An antibody against this site on a HIT domain-containing protein from Pseudomonadota faced a chemically mixed surface. Loops rich in proline, glycine and alanine offered exposed backbone and small nonpolar patches, while tryptophans, histidines and charged side chains lay nearby. The problem was to cover the nonpolar surface without leaving polar groups stripped of water and unpaired.

Target sequence: MSPSAWSLHPTLEKDTISIGDLPLSRVLVIKDANYPWLLLVPRRPDAVEIIDLNEIEQAQLTTEINRVARALKEITKPDKLNIAALGNVVPQLHVHIIARRTTDAAWPRPVWGAVPPLAHDPQEVEAFIAALRRKIWLS

Starting antibody Fv: VH: EVQLVQSGAEVKKPGASVKVSCKASGYNFTDNNMHWVRQAPGQGLEWIGGIAPYTGRTVYRRKFQGRVTMTADTSTSTVYMELSSLRSEDTAVYYCARWDPIQPLDVWGQGTLVTVSS VL: DVQVTQSPSSLSASVGDRVTITCRSSQSLFMILLPNRLSWYLHKPGKAPQLLIYEGSSRASGVPDRFSGSGSGTDFTLTISSLQPEDFATYYCMQTYMSPLTFGQGTKVEIK

Predicted structure:
């Protein structure tokens, strides 16, 4: 696929920090300090559903989800991961990977709307991103 | 049906503390977070912070950080907000309001007047 | 911090008038999972605030259909199509896009 044919949805771009690209997906950190919360966005033009990807792409997406989820789990040592694709507001296909703690702001419920997003401390988010990059690309 | 009932009006001197209660009924108390909003005389509404009763996790507006403490007692379905080191500008009506992920601050308490005077 | 600014700060109107109030945000309030993080409240002295509109345009339960919200992103409008005696109050918009939550400064609707 051509990079000039795919672009990140404006709302995804506004609400995230891009931390790098895997062969298929862009990896992003959600701008909400309440949870360690990542997105994977397959760089496939016009993809809105997982089934819009062919079987090779779907297998690659699963590999990338597993790689990112393992990194997040090792860094944050959560009680649970939540992995979901929800496209009712932003239809561009994106997959959430969220580290959950029994003490977090939304437990036991999904994080959607549970509390207003909280801005990251710049140094803390920089350290988190650096740790993610090491685990995802340099390990 | 869903109701939030707050404690009564308080008069305090500068430097004192006040603790306002908010008792919830008509829903499962730990399903929703609770927020506090105040209105000083002649002013608009000002958000103070919120608490998740299920976990006890809180978030406070920066100007109140260090002076406000919110707690929840699940056995009585009651949230408390304590504001310390009171100043005259803390004179206000204090409201609790229920947070819903879709309809923010959908149900409000009746308000508690806190007067700080020397 | 995300700021929201209401206009006008006050207005005078008669029963039956159409009233519009605007709320402008310093940044877009549209989120990945929840659209338009903007709500409108009605507040009368001595009473608790009342939710009127959520998500920019959705009417809360029990709110008369003369109240409507419109707009998206940064620019939002509350409209009262035919003002009733009980509608004389102060109206506030509030953003829930990001902590800290912030209210507009209020719009007082008074009897002409």
């Amino acid at each position: 696929m051509s990079p000039s044919a795919w672009s990140l949805h404006p709302t995804l771009e506004k609400d995230t920090i891009s931390i790098g690209d895997l062969p298929l997906s862009r990896v992003l950190v959600i701008k909400d300090a309440n949870y360690p919360w990542l997105l994977l966005v397959p760089r496939r033009p016009d993809a809105v559903e997982i089934i819009d990807l062919n079987e090779i792409e779907q297998a690659q997406l699963t590999t990338e989800i597993n790689r990112v989820a393992r990194a997040l789990k090792e860094i944050t040592k959560p009680d649970k991961l939540n992995i979901a694709a929800l496209g009712n507001v932003v239809p561009q296909l994106h997959v959430h990977i969220i580290a959950r703690r029994t003490t977090d702001a939304a437990w036991p419920r999904p994080v959607w709307g549970a509390v207003p997003p909280l801005a990251h401390d710049p140094q803390e988010v920089e350290a988190f991103i650096a740790a993610l990059r090491r685990k995802i690309w340099l390990s | 049906e869903v109701q939030l009932v707050q404690s009564g009006a308080e008069v305090k001197k500068p430097g004192a503390s006040v603790k306002v209660s908010c008792k919830a009924s008509g829903y499962n108390f730990t399903d929703n977070n609770m927020h506090w909003v105040r209105q000083a005389p002649g002013q608009g509404l000002e958000w103070i912070g919120g608490i998740a009763p299920y976990t006890g996790r809180t978030v406070y507006r920066r100007k109140f950080q260090g002076r406000v403490t919110m707690t929840a007692d699940t056995s009585t379905s009651t949230v408390y907000m304590e504001l310390s080191s009171l100043r005259s500008e803390d004179t206000a009506v204090y409201y609790c309001a229920r947070w819903d992920p879709i309809q923010p601050l959908d149900v409000w308490g009746q308000g508690t007047l806190v007067t700080v005077s020397s | 911090d995300v700021q929201v600014t209401q206009s006008p700060s006050s207005l005078s109107a008669s029963v039956g008038d159409r009233v519009t109030i605007t709320c402008r945000s310093s940044q877009s309030l549209f989120m990945i999972l929840l659209p338009n993080r903007l709500s409108w409240y009605l507040h009368k002295p001595g009473k608790a605030p009342q939710l009127l509109i959520y998500e920019g345009s959705s009417r809360a339960s029990g709110v008369p259909d003369r109240f409507s919200g419109s707009g998206s992103g940064t620019d939002f409008t509350l409209t009262i199509s035919s003002l009733q005696p009980e509608d004389f109050a102060t109206y506030y918009c509030m953003q829930t896009y990001m902590s800290p939550l912030t209210f507009g400064q209020g719009t007082k609707v008074e009897i002409k």

All structures and binding outcomes described here were computed, not measured. Residues were numbered sequentially along each chain, and every round applied its substitutions to the working design, the best variant up to that point.

Round 1 tested heavy-chain Y54L, in CDR-H2, and the variant scored level with the starting design. The tyrosine had rested against target Trp107 and Pro108, which the smaller leucine only grazed. Heavy-chain Asn33 and Thr55 also lost their hydrogen bonds to the target backbone, and Thr55 its contact with target Thr103. These losses did not register in the outcome, and the starting sequence remained the working design.

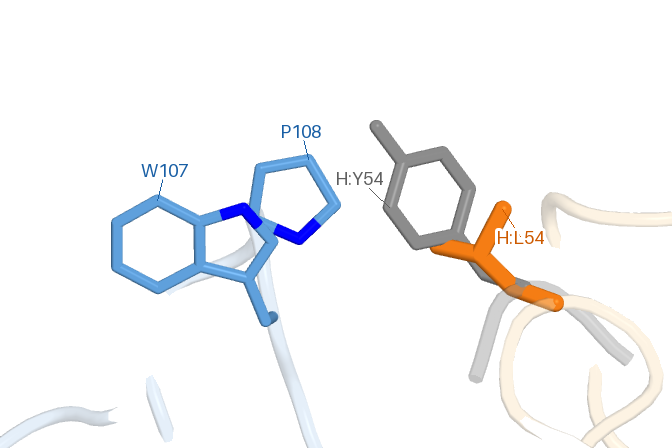
Heavy-chain Y54L, with the old side chain in gray, the new one in orange, and target Trp107 and Pro108 in blue. Dashes in these pictures mark polar contacts in a single prediction; the text goes by what most predictions agree on, which may be fewer bonds.

In round 2, heavy-chain Y54G and light-chain P35G were together predicted to be tolerated. Heavy-chain Gly54 made no lasting contact with the target, and heavy-chain Thr55 lost its hydrogen bond to the backbone of target Asp104. In CDR-L1, glycine brushed target Val89 just as proline had, while light-chain Ile32 gained contact with target Val90. The tyrosine ring appeared dispensable, although compensation between the substitutions could not be excluded. Neither was kept.

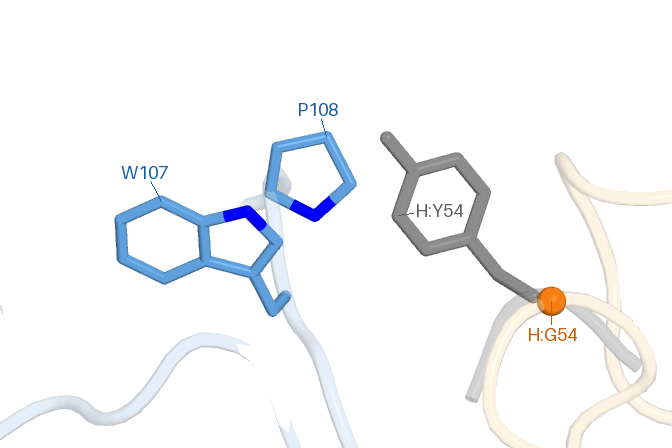
Heavy-chain Y54G beside target Trp107 and Pro108.

Round 3 paired heavy-chain Y54Q with heavy-chain R57S, and the predicted effect was neutral. Glutamine stayed against target Pro108 but gave up Trp107. Serine, also in CDR-H2, met only target Ala105, whereas the longer arginine had covered Asp104 as well. This stretch of the interface seemed to accept reduced coverage, and the working design was unchanged.

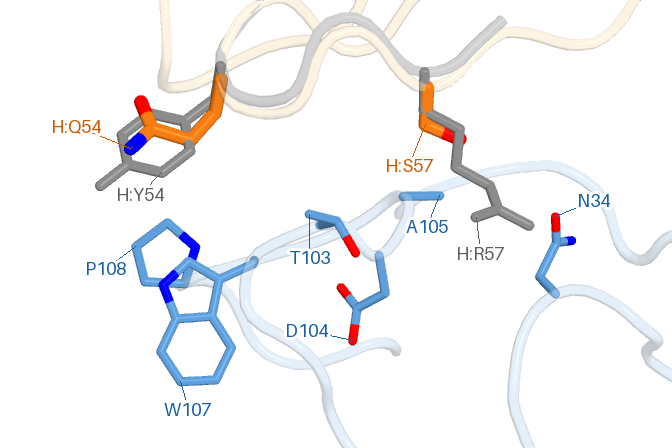
Heavy-chain Y54Q and R57S, with target residues including Asp104, Ala105, Trp107 and Pro108.

Heavy-chain Y54N, in round 4, scored about the same as the working design. Asparagine exchanged the ring's contacts with target Trp107 and Pro108 for a hydrogen bond to the Trp107 backbone, and the bond from heavy-chain Thr55 to target Asp104 was lost. A small polar amide apparently served as well as an aromatic ring, and tyrosine stayed.

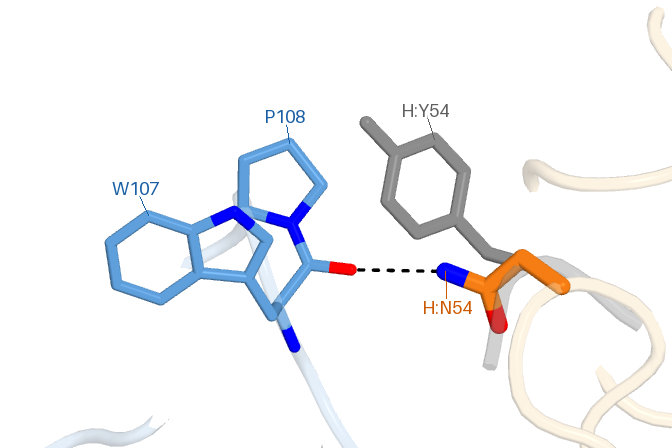
Heavy-chain Y54N next to target Trp107 and Pro108.

Round 5 introduced light-chain L33E, in CDR-L1, and the variant was predicted to bind far more tightly. Leucine had made nonpolar contacts with target Trp37, Leu86, His96 and Trp112. Glutamate retained all but the Trp37 contact and added hydrogen bonds to target His94, His96 and the backbone of Gly87. Next door, light-chain Ile32 formed a main-chain hydrogen bond with target Val90, although heavy-chain Thr55 lost its bond to target Asp104.

The likely explanation was that leucine had satisfied only the nonpolar part of a mixed pocket. Glutamate could lay its methylene groups against the same walls while its carboxylate accepted hydrogen bonds from the histidines and the backbone amide. L33E entered the working design.

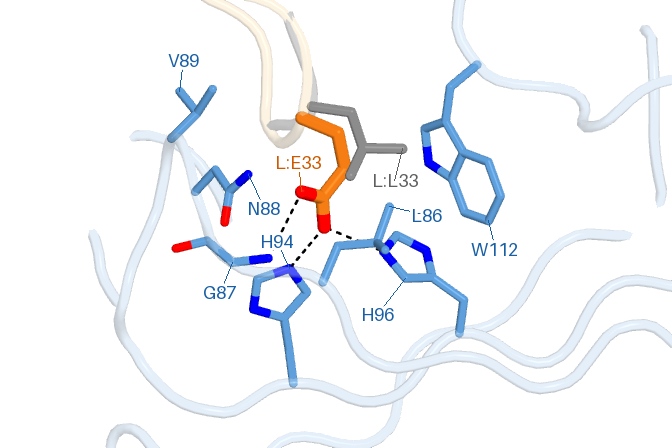
Light-chain L33E among target Leu86, Gly87, His94, His96 and Trp112.

With light-chain E33D, the round 6 variant scored below the working design. Aspartate kept the hydrogen bonds to target Gly87, His94 and His96 and the contact with Leu86, but no longer fitted snugly against His96 or Trp112. Light-chain Ile32 also lost its bond to target Val90 and its contact with His94. Because the charge was unchanged, the result suggested that glutamate's extra methylene mattered for fit. Glutamate was retained.

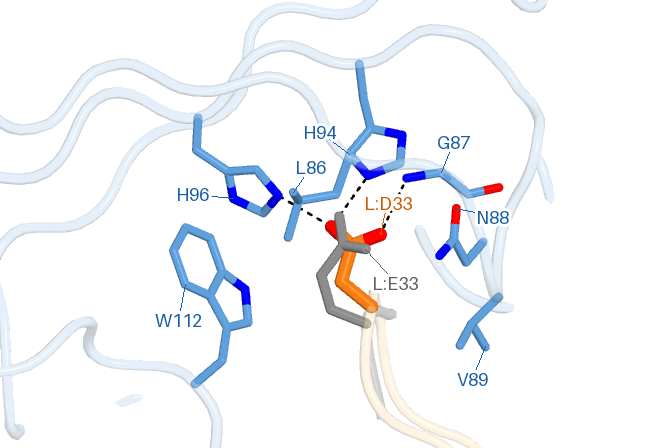
Light-chain E33D with target Leu86, Gly87, His94, His96 and Trp112.

Round 7 combined light-chain P35G and S99A, and the predicted effect was positive. In the working design, light-chain Pro35 now leaned on target Val89, which glycine scarcely reached. In CDR-L3, alanine preserved serine's main-chain hydrogen bond with target Pro117 but dropped its contact with Leu118.

Neighboring contacts rearranged as well. Light-chain Ile32 gained a hydrogen bond from its backbone to target Asp15, traded its bond with Val90 for close packing, and left His94. Light-chain Leu34 met target Gly113, while light-chain Tyr97 ceased to lie against target Asp15. Glycine may have let CDR-L1 settle differently, but neither substitution was tested alone, so neither could take the credit. Both were carried forward.

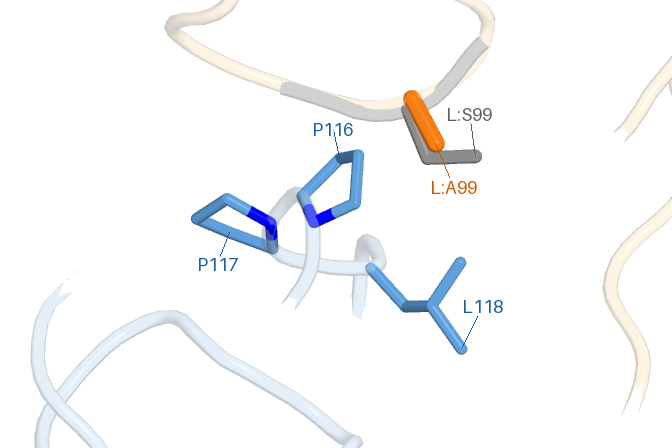
Light-chain S99A alongside target Pro116, Pro117 and Leu118.

Heavy-chain R57F and light-chain E33G, in round 8, made the antibody far less likely to bind, by the model. The arginine had contacted target Asp104 and Ala105 and bonded to the Thr103 backbone, while the glutamate had occupied the histidine pocket. The variant could not be placed reliably on the target, so its contacts were unknown. Rounds 3, 5 and 6 made removal of the glutamate the more plausible cause, though a cost from phenylalanine remained possible. The pair was discarded.

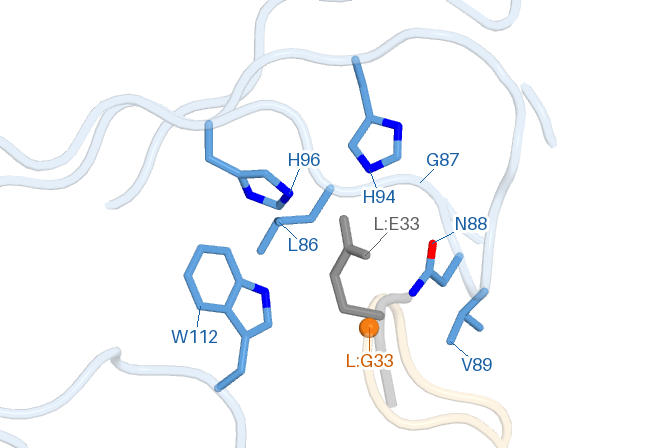
Light-chain E33G, shown with target Leu86, Gly87, His94, His96 and Trp112.

In round 9, heavy-chain V59A with heavy-chain W99K was predicted to be severely damaging. The valine, in CDR-H2, had only skimmed target Leu118. The tryptophan, in CDR-H3, had hydrogen-bonded to the backbone of target Gly113 and Ala114 and lain against Pro116. No dependable arrangement of the complex emerged for this variant. A flexible, charged lysine probably could not replace the broad indole ring, but its effect was not isolated. Neither substitution was adopted.

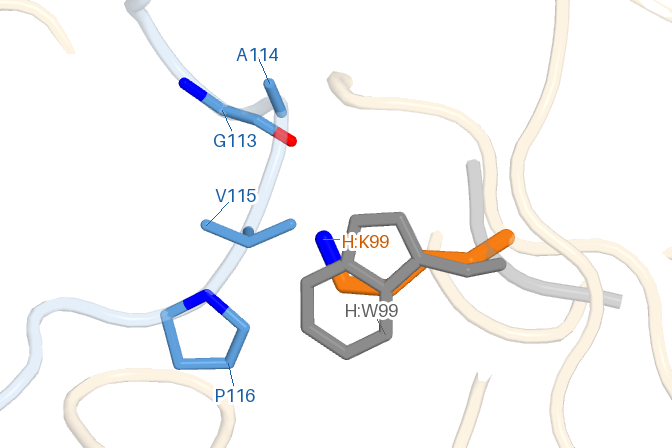
Heavy-chain W99K with target Gly113, Ala114, Val115 and Pro116.

Round 10 placed heavy-chain P101Q in CDR-H3, with essentially no change in predicted binding. Glutamine maintained proline's contact with target Gly113, added Ala114, and hydrogen-bonded to the backbone of Pro110 and Trp112. The richer contacts brought no advantage, perhaps because ordering and dehydrating a flexible polar side chain offset them. Proline remained.

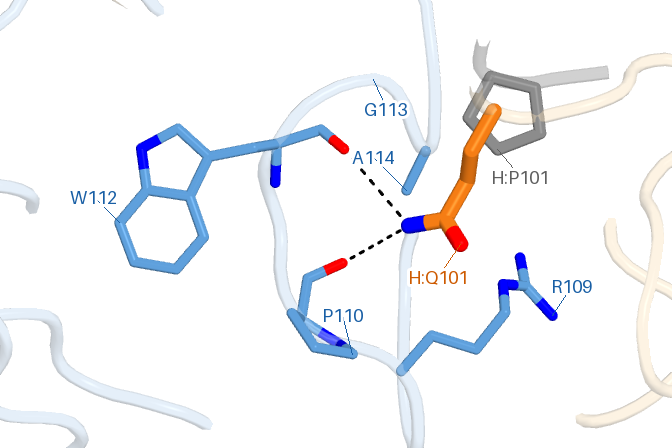
Heavy-chain P101Q near target Pro110, Trp112, Gly113 and Ala114.

The round 11 variant, carrying light-chain E33D and T96S, was predicted to bind more weakly. Aspartate bonded to target His94, His96 and Trp112 and stayed close to Leu86 and Trp112, but lost the Gly87 hydrogen bond and the packing against His96. In CDR-L3, serine and threonine alike made only glancing contact with target Pro117. Given round 6, aspartate was the probable cause, and looser packing at target His96 was common to both cases. The working design stood.

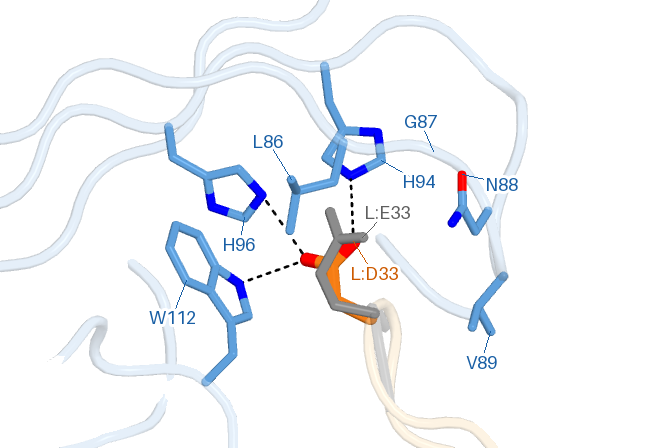
Light-chain E33D amid target Leu86, Gly87, His94, His96 and Trp112.

Round 12 brought together heavy-chain P101S and light-chain F30Y, which scored on a par with the working design. Serine touched target Gly113 as proline had. In CDR-L1, tyrosine reproduced phenylalanine's contacts with target Thr11 and Val89 and its backbone hydrogen bond to Lys14, so the added hydroxyl seemed to contribute little. Light-chain Met98 gained contact with target Pro117, but the substitutions were not carried forward.

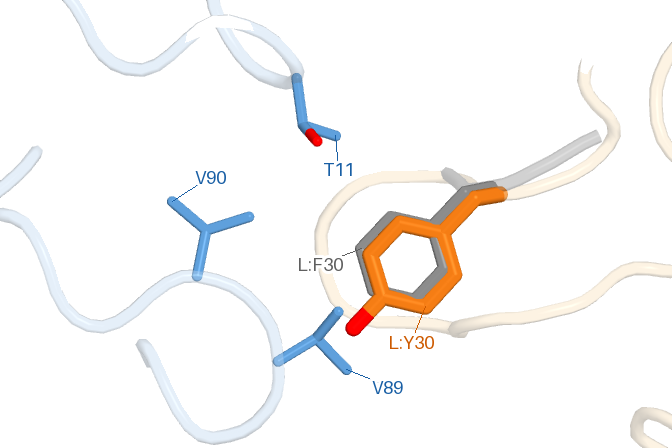
Light-chain F30Y beside target Thr11, Val89 and Val90.

For heavy-chain Y54M, in round 13, the predicted effect was negligible. Methionine lay against target Pro108 without keeping tyrosine's contact with Trp107. Like the earlier replacements at this position, it implied that little depended on that contact. Tyrosine was left in place.

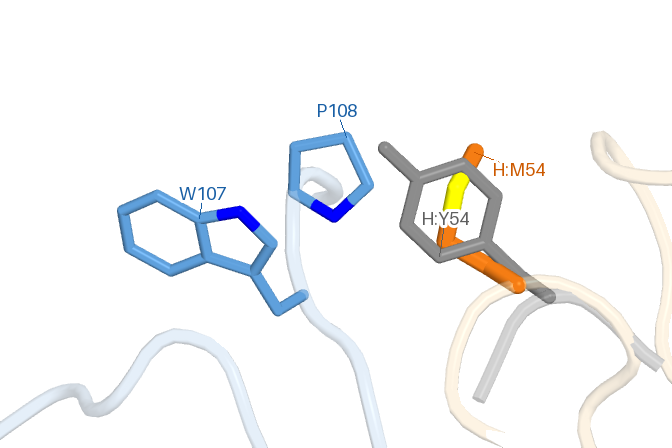
Heavy-chain Y54M with target Trp107 and Pro108.

In round 14, heavy-chain V59Q and light-chain L101V were jointly predicted to be advantageous. Where the heavy-chain valine had hardly reached target Leu118, glutamine formed a hydrogen bond to the backbone of Pro116. In CDR-L3, the smaller valine preserved leucine's contact with that same proline. Light-chain Met98 came against target Pro117 and Leu118, while light-chain Leu34 lost contact with target Gly113. Pairing a backbone carbonyl and fitting CDR-L3 more closely were both plausible contributions, and they could not be separated. Both substitutions joined the working design.

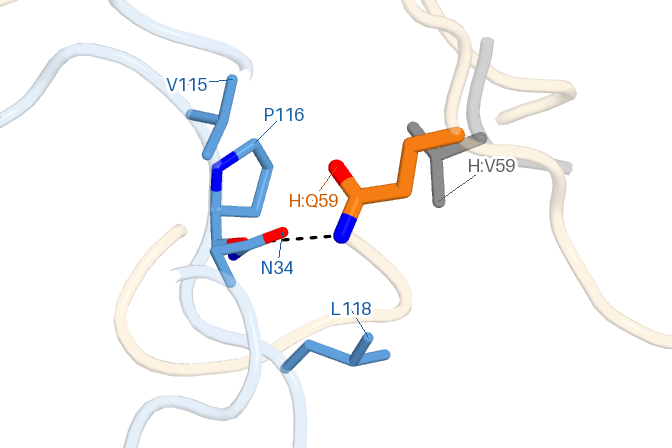
Heavy-chain V59Q near target Asn34, Val115, Pro116 and Leu118.

Round 15 tested light-chain L34V and R37L, both in CDR-L1, and the variant scored below the working design. Valine still met target Trp112, as leucine had. The arginine's marginal contact with target Gly113 gave way to no persistent contact, and light-chain Ile32 no longer rested against target Asp15. These modest changes did not clearly explain the outcome, and the pair was set aside.

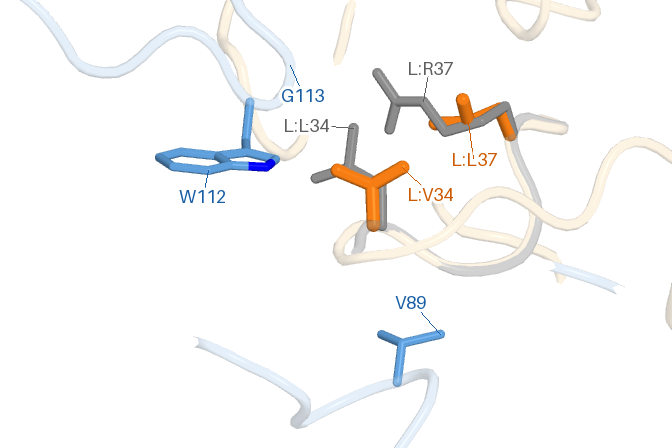
Light-chain L34V and R37L with target Val89, Trp112 and Gly113.

The best design overall was that of round 14, carrying heavy-chain V59Q and light-chain L33E, P35G, S99A and L101V. It scored far above the start, and its interface was modelled with confidence.

Final sequence: VH: EVQLVQSGAEVKKPGASVKVSCKASGYNFTDNNMHWVRQAPGQGLEWIGGIAPYTGRTQYRRKFQGRVTMTADTSTSTVYMELSSLRSEDTAVYYCARWDPIQPLDVWGQGTLVTVSS VL: DVQVTQSPSSLSASVGDRVTITCRSSQSLFMIELGNRLSWYLHKPGKAPQLLIYEGSSRASGVPDRFSGSGSGTDFTLTISSLQPEDFATYYCMQTYMAPVTFGQGTKVEIK

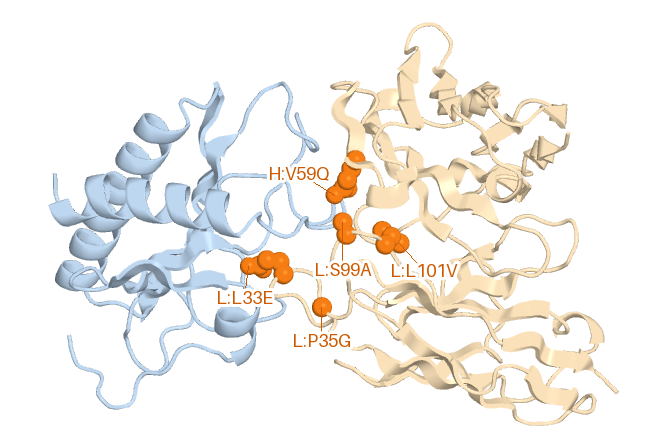
The whole final complex, with the target in pale blue, the antibody in pale orange, and side chains differing from the start as orange spheres.

Above all, the predictions favored glutamate at light-chain position 33, where it could bond to target Gly87, His94 and His96 while fitting against Leu86, His96 and Trp112. Around it, the preferred design held an aromatic ring at light-chain position 30, either phenylalanine or tyrosine appearing acceptable, along with the untested light-chain Ile32 and Tyr97 against the target helix containing Asp15. Along the target loop from Gly113 to Ala119, the predictions favored keeping heavy-chain Trp99 and combining heavy-chain Gln59 with light-chain Val101, which supplied backbone hydrogen bonds and nonpolar cover for target Pro116. The small light-chain residues Gly35 and Ala99 were likewise favored as a pair.

Heavy-chain positions 54 and 101 accepted varied side chains without predicted gain. The changes to avoid were leucine or the shorter aspartate at light-chain position 33 and, on the evidence of paired substitutions only, glycine at that position, lysine in place of heavy-chain Trp99, and light-chain L34V with R37L.